# Editing a minibinder against a DUF6292 family protein

A phenylalanine on a loop is the landmark of this site on the target, a DUF6292 family protein from Pseudonocardiaceae. Beside it runs a helix bearing small nonpolar residues, a tyrosine and several charged side chains. Our binder is an 86-residue minibinder. All structures and effects on binding here are computational judgments, not measurements.

Target sequence: MRPDSSHAEARALRVYVEAVAAAVGVESTAAWQEYGPPSSAYVALADLMPDDRLLMLQWNNEDGWALAVEPAGVEPPVILAAWPERVFLTPADLAAEVRRALTPRVTVAVPVSAGEKPRAG

Starting binder: MSEEEFRKKLTALAFRIYAGLFLSGGDPEEIKIIIDDDGVFRVYDGGEVEEVPIEELREFLEEVADDDDEVLARKFREFVERVRRR

Modelled complex:
């Protein structure tokens, strides 16, 4: 027996996940959600790791969102970033967090001990 | 209702508020909704954070149980204004 609100909740999850797909720059066909127990979602990203491994976002209503590299087989996915205390993030905020997680950090070379390569300027 | 079921209802509420604002042509980024594992429901509106007592949130969930998403989102905005005035 289903409560009357389950259809509204399933629709809202779909609207939200489709908005996430749009915010991260992919079509809605790259996104999947399942209303349940448990509820979950998946978004395939257009971005690739430098070694061409596929990136994805995954969500469930216990763990929140995580940015991950799709596993090649039965291995668990490699988590690049996770936001577990924020089970809900607006699509714009999630997209900003994804962009931040994928932006390379500039590392200032530390001048120093023997064996360090010099940095050309 | 168990705490686990209540938390899942809060997550669903956040989705429904988002959908209601989006479908009505509003700006759902205007009201940010944060649901933490410690059971605190925080609403950000215009740079201020309002902490919503759990008891009032339970009452709100009952009030909007049969509403569509657009009506629910409007009632949520009115609810936040009530909390802010306290």
């Amino acid at each position: 027996m289903r409560p009357d609100s389950s259809h509204a909740e399933a629709r809202a999850l779909r609207v939200y996940v489709e908005a996430v797909a749009a915010a991260v720059g992919v079509e809605s066909t790259a996104a999947w959600q399942e209303y349940g127990p448990p509820s979950s979602a998946y978004v395939a990203l257009a971005d690739l790791m430098p070694d061409d491994r596929l990136l994805m976002l995954q969500w469930n209503n216990e763990d929140g969102w995580a940015l991950a590299v799709e596993p090649a087989g039965v291995e668990p996915p490699v988590i690049l970033a996770a936001w577990p205390e924020r089970v809900f993030l607006t699509p714009a905020d999630l997209a900003a967090e994804v962009r931040r997680a994928l932006t390379p950090r500039v590392t200032v070379a530390v001048p120093v001990s023997a064996g360090e390569k010099p940095r050309a300027g | 209702m168990s705490e686990e079921e209540f938390r899942k209802k809060l997550t669903a509420l956040a989705f429904r508020i988002y959908a209601g604002l989006f479908l009505s042509g509003g700006d759902p980024e205007e009201i940010k909704i944060i649901i933490d594992d410690d059971g605190v429901f925080r609403v950000y509106d215009g740079g201020e954070v309002e902490e919503v007592p759990i008891e009032e949130l339970r009452e709100f969930l009952e009030e909007v149980a049969d509403d569509d998403d657009e009506v629910l989102a409007r009632k949520f905005r009115e609810f936040v204004e009530r909390v802010r005035r306290r």

At the outset, the binder's first helix lies against the target's helix and its loop residue F88, while binder E29, K32 and I33 meet the loop and the residues just beyond it. Each variant is built on, and compared with, the baseline: the best design so far. Edits always refer to binder positions.

## 1. L61A

L61A gives a better predicted binder and becomes the baseline. Position 61, in the binder's second helix, has no consistent contact with the target as either leucine or alanine. Elsewhere, binder D66 gains a salt bridge to target R2, and binder E29 no longer sits close to the like charge of target D93, although some packing is lost. Any benefit is probably indirect, perhaps through how the binder settles on the site.

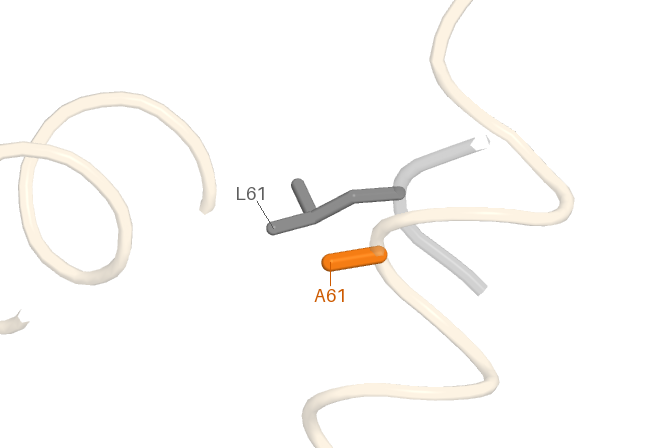
L61A, with the old side chain in gray and the new one in orange; target residues, blue in these close-ups, are too distant to appear. Throughout, dashed lines are the polar contacts of just the one model drawn; only those that persist from model to model count as bonds in the text.

## 2. A14G

A14G is predicted to be very helpful and is carried forward. The alanine, in the first helix, rests against target F88, whereas glycine only grazes it. Binder I35 gains a backbone hydrogen bond with F88, and binder R7 gains one to the backbone of target N61. Glycine usually destabilizes a helix, but removing the methyl group here may let the target's loop fit more closely against the binder's backbone.

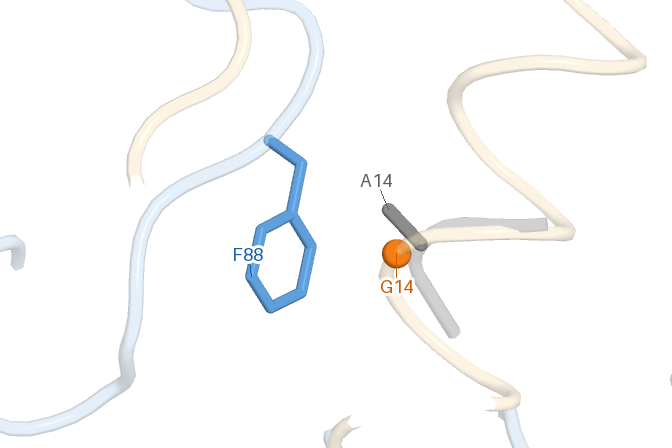
A14G beside target F88.

## 3. I33L

This edit is predicted to be harmless, with no clear gain, so the baseline keeps isoleucine. Either side chain packs against target F88 from the binder's first strand. The two are equally large and similarly nonpolar, and this contact seems indifferent to where the side chain branches.

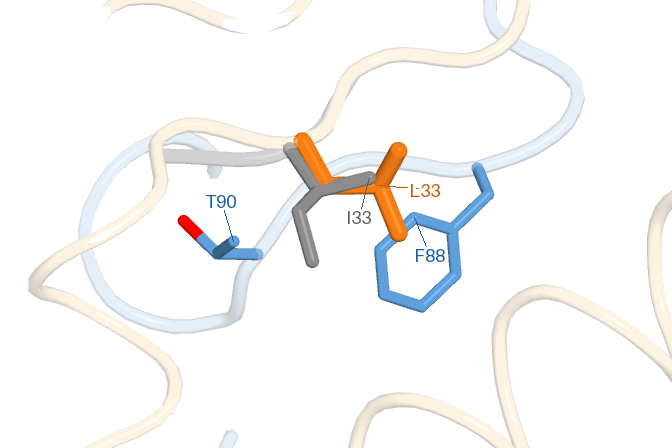
I33L with target F88 and T90.

## 4. G14P

G14P makes a poorer predicted binder and is dropped. Proline restores packing on target F88, but binder R7 loses its hydrogen bonds to the backbone of target N61 and P84, along with its contact with V87. Proline lacks the amide hydrogen that a helix needs, and its ring takes up space, so distortion or crowding may outweigh the added contact.

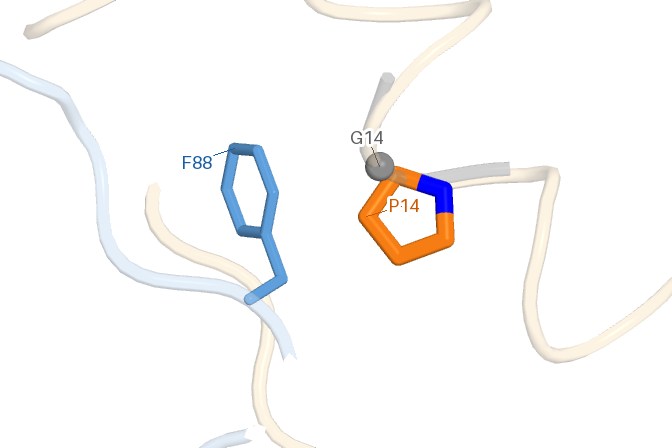
G14P next to target F88.

## 5. F15L + R16K + E29R

Together these edits are predicted to be very harmful, and the variant has no reliable modelled placement on the target. In the baseline, binder F15 packs among target A12, L13, Y16, W59 and F88. Binder R16 lies along target A8, E9 and A12, and binder E29 hydrogen-bonds to target T90 and the backbone of A92. Shrinking the well-surrounded aromatic ring is a plausible cause, but the edits cannot be separated. None is kept.

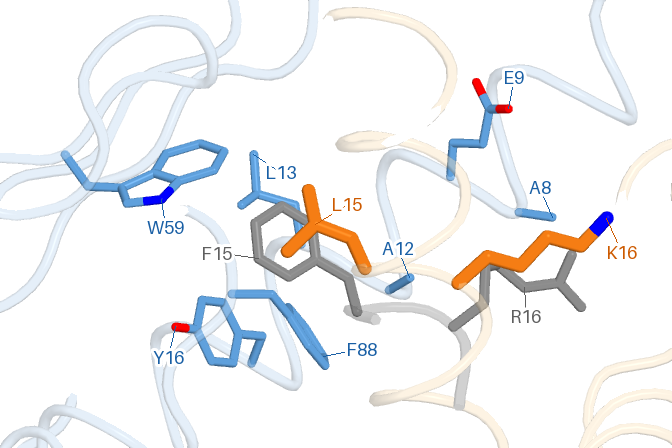
F15L and R16K among target A8, E9, A12, L13, Y16, W59 and F88.

## 6. I35A

The alanine variant is a poorer predicted binder, and I35 stays. From a binder loop, isoleucine packs against target V87 and F88 while its backbone hydrogen-bonds with theirs. Alanine keeps the V87 interactions but loses those with F88, and binder D36 leaves target R86. The larger side chain may help hold the two backbones in line.

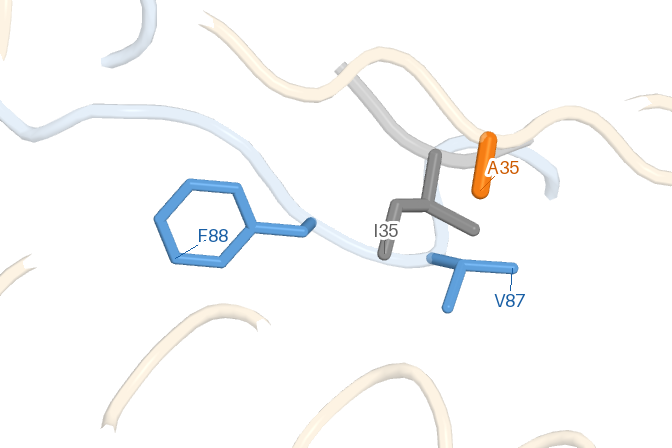
I35A facing target V87 and F88.

## 7. L10I

L10I is predicted to be harmless but no real improvement, and is not adopted. Leucine, in the first helix, only brushes target V87, while isoleucine packs against it. A slightly closer nonpolar contact at this spot appears to add little.

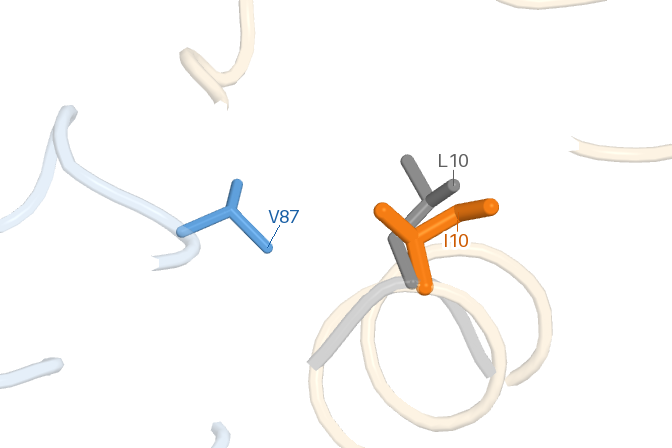
L10I near target V87.

## 8. I35F

I35F is predicted to be harmful, leaving the baseline unchanged. Phenylalanine still packs on target V87 and F88, but the backbone hydrogen bond with F88 disappears. Binder D37 also loses its backbone pairing with target E85, and binder D36 loses target R86. Since both a smaller and a larger side chain disturb this stretch, isoleucine's shape seems to matter beyond its nonpolar character.

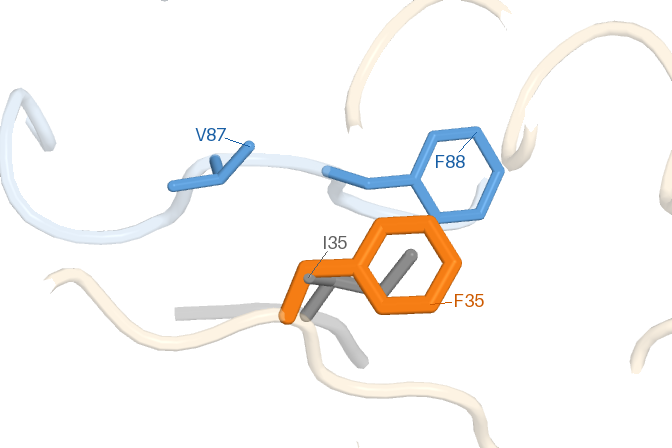
I35F against target V87 and F88.

## 9. F15Y + I35R + D66N

This combination is a poorer predicted binder and is set aside. Tyrosine at binder position 15 keeps most of phenylalanine's neighbors and reaches target E9, but loses F88. Arginine at 35 retains packing on target V87 without the backbone hydrogen bonds or the F88 contact. Asparagine at 66 leaves target R2 and only skims P3 and S5.

Binder I33 loses F88 too, so a general retreat from that ring may explain the result. It fits the other edits at 35, although no single edit here can be blamed.

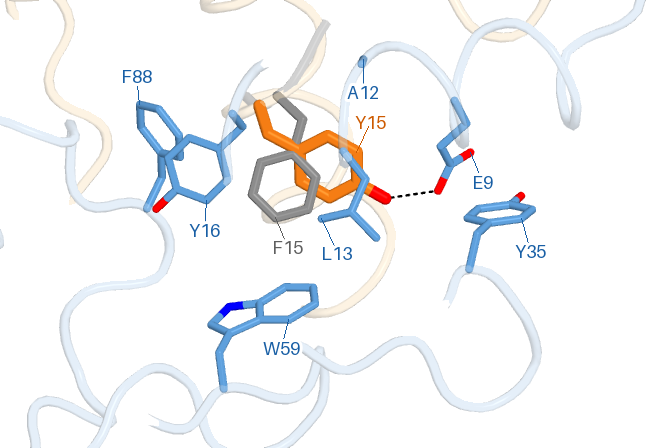
F15Y with target E9, A12, L13, Y16, W59 and F88.

## 10. L23W

L23W is predicted to be very harmful and is discarded. The leucine, in the first helix, makes only glancing contact with target R11 and V15. With tryptophan, no dependable bound arrangement emerges. The large, rigid ring may simply not fit: a light contact does not guarantee spare room.

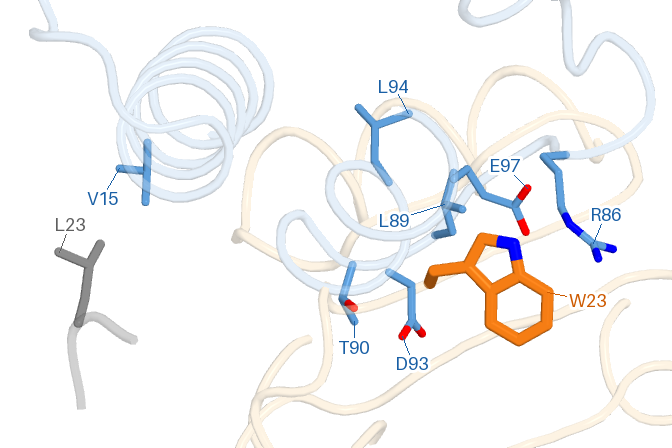
L23W laid onto the earlier design's pose, with target residues including V15, L89, T90 and D93.

## 11. G14A + F22V + D45A

The variant is a better predicted binder, and all three edits enter the baseline. Alanine at 14 again packs on target F88. Valine at 22, also in the first helix, keeps the contact phenylalanine made with target V15. Position 45, in the second strand, has no lasting target contact before or after.

The binder shifts on the site. Its T11 now packs on target V87, its L23 packs on target V15, and its I33 gains a backbone hydrogen bond to target T90, while its R7 lets go of target N61, P84 and V87. The smaller residue at 22 may permit this seating, but no edit is isolated. Glycine's earlier advantage at 14 may depend on the surrounding residues.

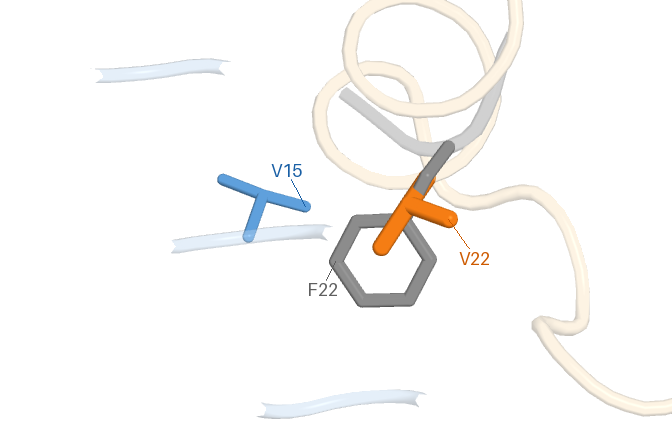
F22V beside target V15.

## 12. Y18L

Y18L yields a much poorer predicted binder, with no trustworthy docked position, so tyrosine stays. From the first helix, binder Y18 spans target Y16, A19, F88 and P91, linking the target's helix to its loop region. Flat rings pack well against other aromatics and proline. Leucine is nonpolar too, but probably lacks the reach and broad face needed here.

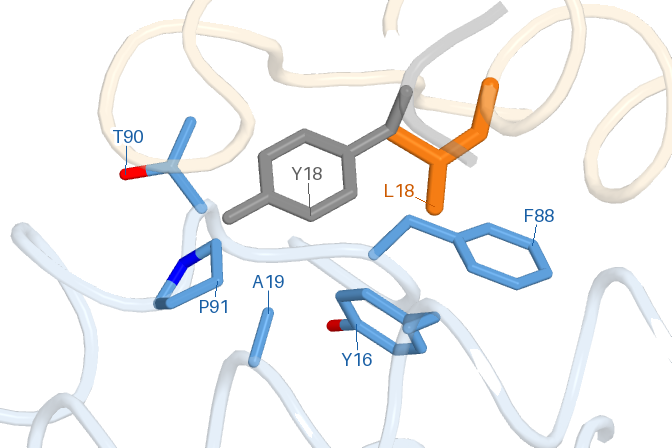
Y18L amid target Y16, A19, F88, T90 and P91.

## 13. R16D

Reversing this charge is predicted to be very harmful, and R16 is retained. The binder's arginine packs against target E9, whereas aspartate puts a negative charge close to that glutamate. The binder moves, and its T11, F15 and Y18 lose target V87, Y16 and A19, respectively. Charge repulsion and the loss of arginine's long packing surface are both likely contributors.

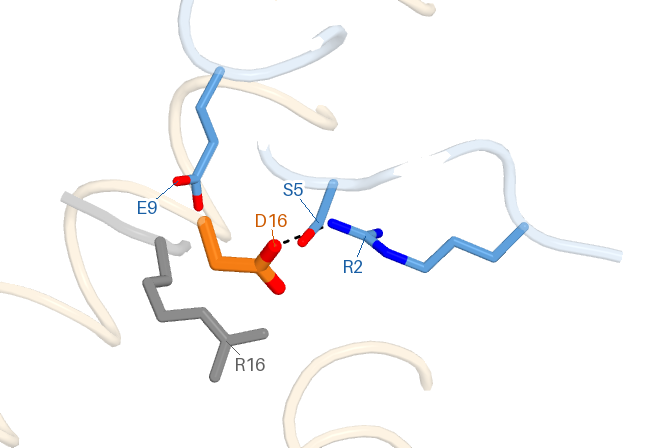
R16D with target R2, S5 and E9, the old binder laid onto the new pose.

## 14. A14E + Y18E + E29K

This set gives a far poorer predicted binder that cannot be placed with confidence, and it is not kept. Glutamates replace binder A14, which rests on target F88, and binder Y18, which covers a largely nonpolar patch. Burying charges there is likely to be costly, and losing Y18 was already damaging alone. Binder E29 now only grazes target A92, and its edit cannot be judged separately.

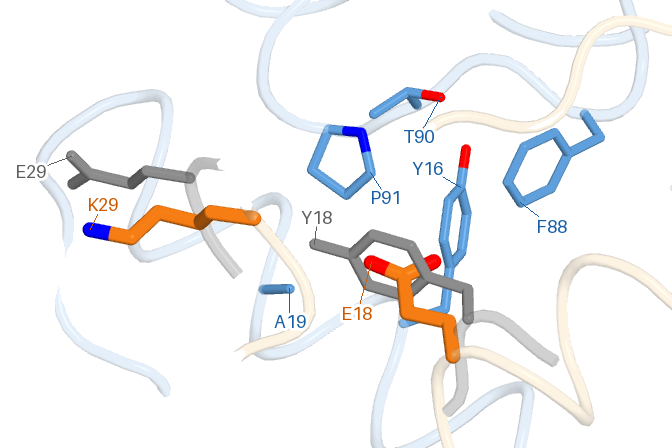
Y18E and E29K laid onto the earlier design's pose, with target Y16, A19, F88, T90 and P91.

## 15. K32F

K32F is predicted to be harmless, roughly matching the baseline, which keeps lysine. From the first strand, lysine packs on target T90 and forms a salt bridge with D93. Phenylalanine gives up the bridge but packs on target T90, A92 and D93. The added packing may compensate for the lost charge pair.

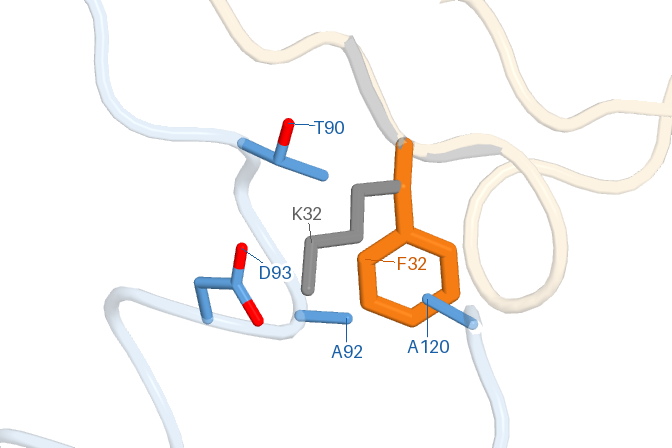
K32F near target T90, A92 and D93.

## 16. R16F + P28F + E70A

These edits are predicted to be very harmful, leave no convincing bound model and are dropped. They remove binder R16 from target E9 and break the salt bridge from binder E70, in the third helix, to target R11. They also put a bulky ring in place of loop residue P28, which lightly touches target A19. Losing charge complementarity along the target's helix could matter, as could reshaping the binder's loop.

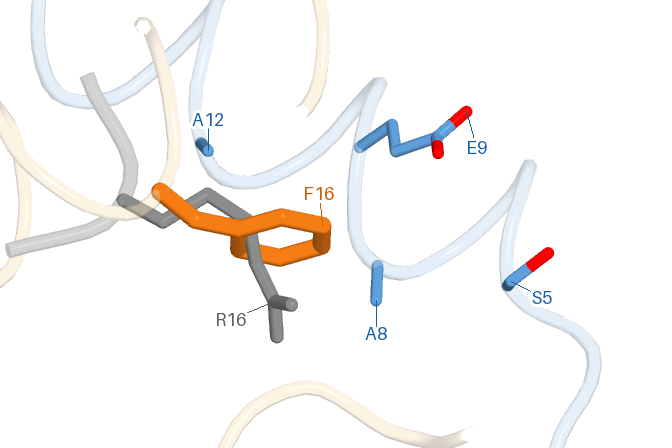
R16F alongside target S5, A8, E9 and A12.

## 17. R16A + K32I + D66T

The result is a much poorer predicted binder with no well-defined placement, and the baseline stands. Alanine cannot match binder R16's reach toward target E9, and isoleucine cannot form binder K32's salt bridge with target D93. Binder D66 had only a faint contact with target D4 and S5. Because the K32 bridge proved replaceable and every variant lacking R16 fares badly, R16A is the leading suspect, though it is not tested alone.

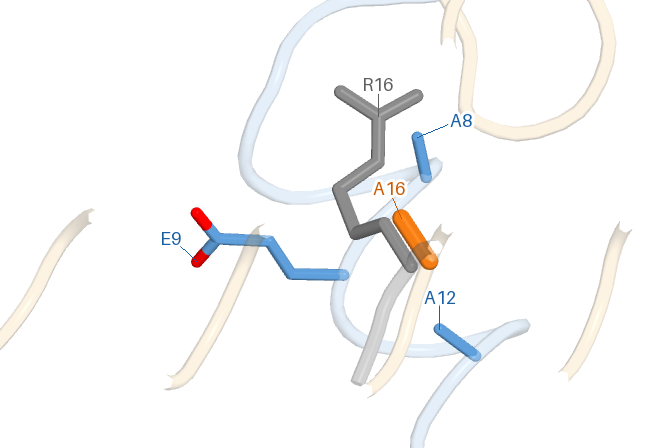
R16A laid onto the earlier design's pose, with target A8, E9 and A12.

## 18. A19V

A19V is predicted to be very harmful and is not carried forward. The binder's alanine, in the first helix, fits against target A12 and V15. Valine instead meets target E9 and A12 as the binder shifts. Binder V22 and L23 both lose target V15, and binder Y18 loses target A19. The helices seem to sit so close here that even a modest branched side chain displaces them.

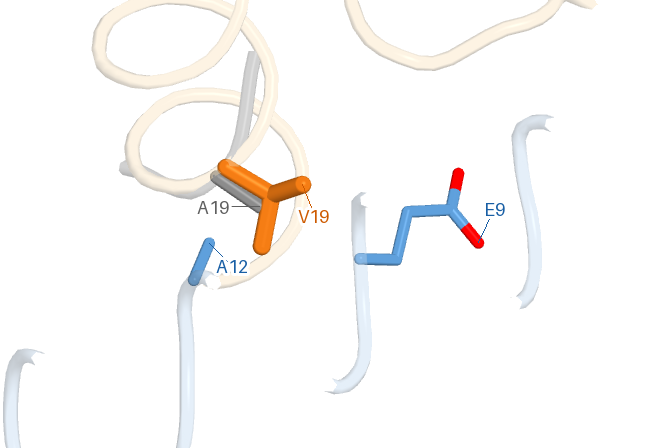
A19V with target E9 and A12, the old binder laid onto the new pose.

## The resulting design

The overall best is variant 11, a far better predicted binder than the start, with a confidently modelled interface. It differs from the start by F22V + D45A + L61A, since position 14 has returned to alanine.

Final binder: MSEEEFRKKLTALAFRIYAGLVLSGGDPEEIKIIIDDDGVFRVYAGGEVEEVPIEELREFAEEVADDDDEVLARKFREFVERVRRR

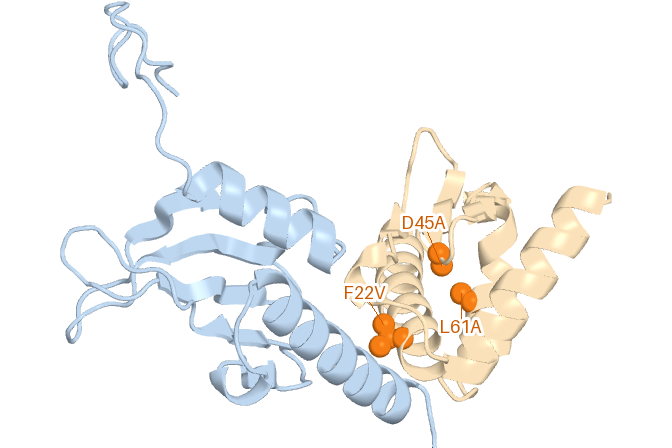
The final complex, with the target in pale blue, the binder in pale orange and side chains that differ from the start as orange spheres.

## What this target wants

The predictions favor a binder that surrounds target F88 and lays a helix closely along target A12, V15 and Y16. Aromatics at binder positions 15 and 18 form the center: F15 meets target Y16, W59 and F88, while Y18 reaches from target Y16 and A19 to F88 and P91. The evidence is more direct for Y18, as F15 changes only alongside other edits.

Around these, the predictions favor small residues, with alanine at binder position 19 and alanine or glycine at 14, depending on context. Medium-sized nonpolar side chains suit the other close contacts: V22 and L23 against target V15, and isoleucine at 35 and isoleucine or leucine at 33 against target F88. At the edge, binder R16 complements target E9. Binder E70 pairs with target R11, though its contribution is not isolated, and position 32 accepts lysine or phenylalanine near target D93.

The predictions argue against proline at binder position 14, added bulk at 19 or 23, a shrunken side chain at 18, and either alanine or phenylalanine at 35. They also disfavor a negative charge facing target E9 and, less directly, charged side chains in the nonpolar patch around target F88.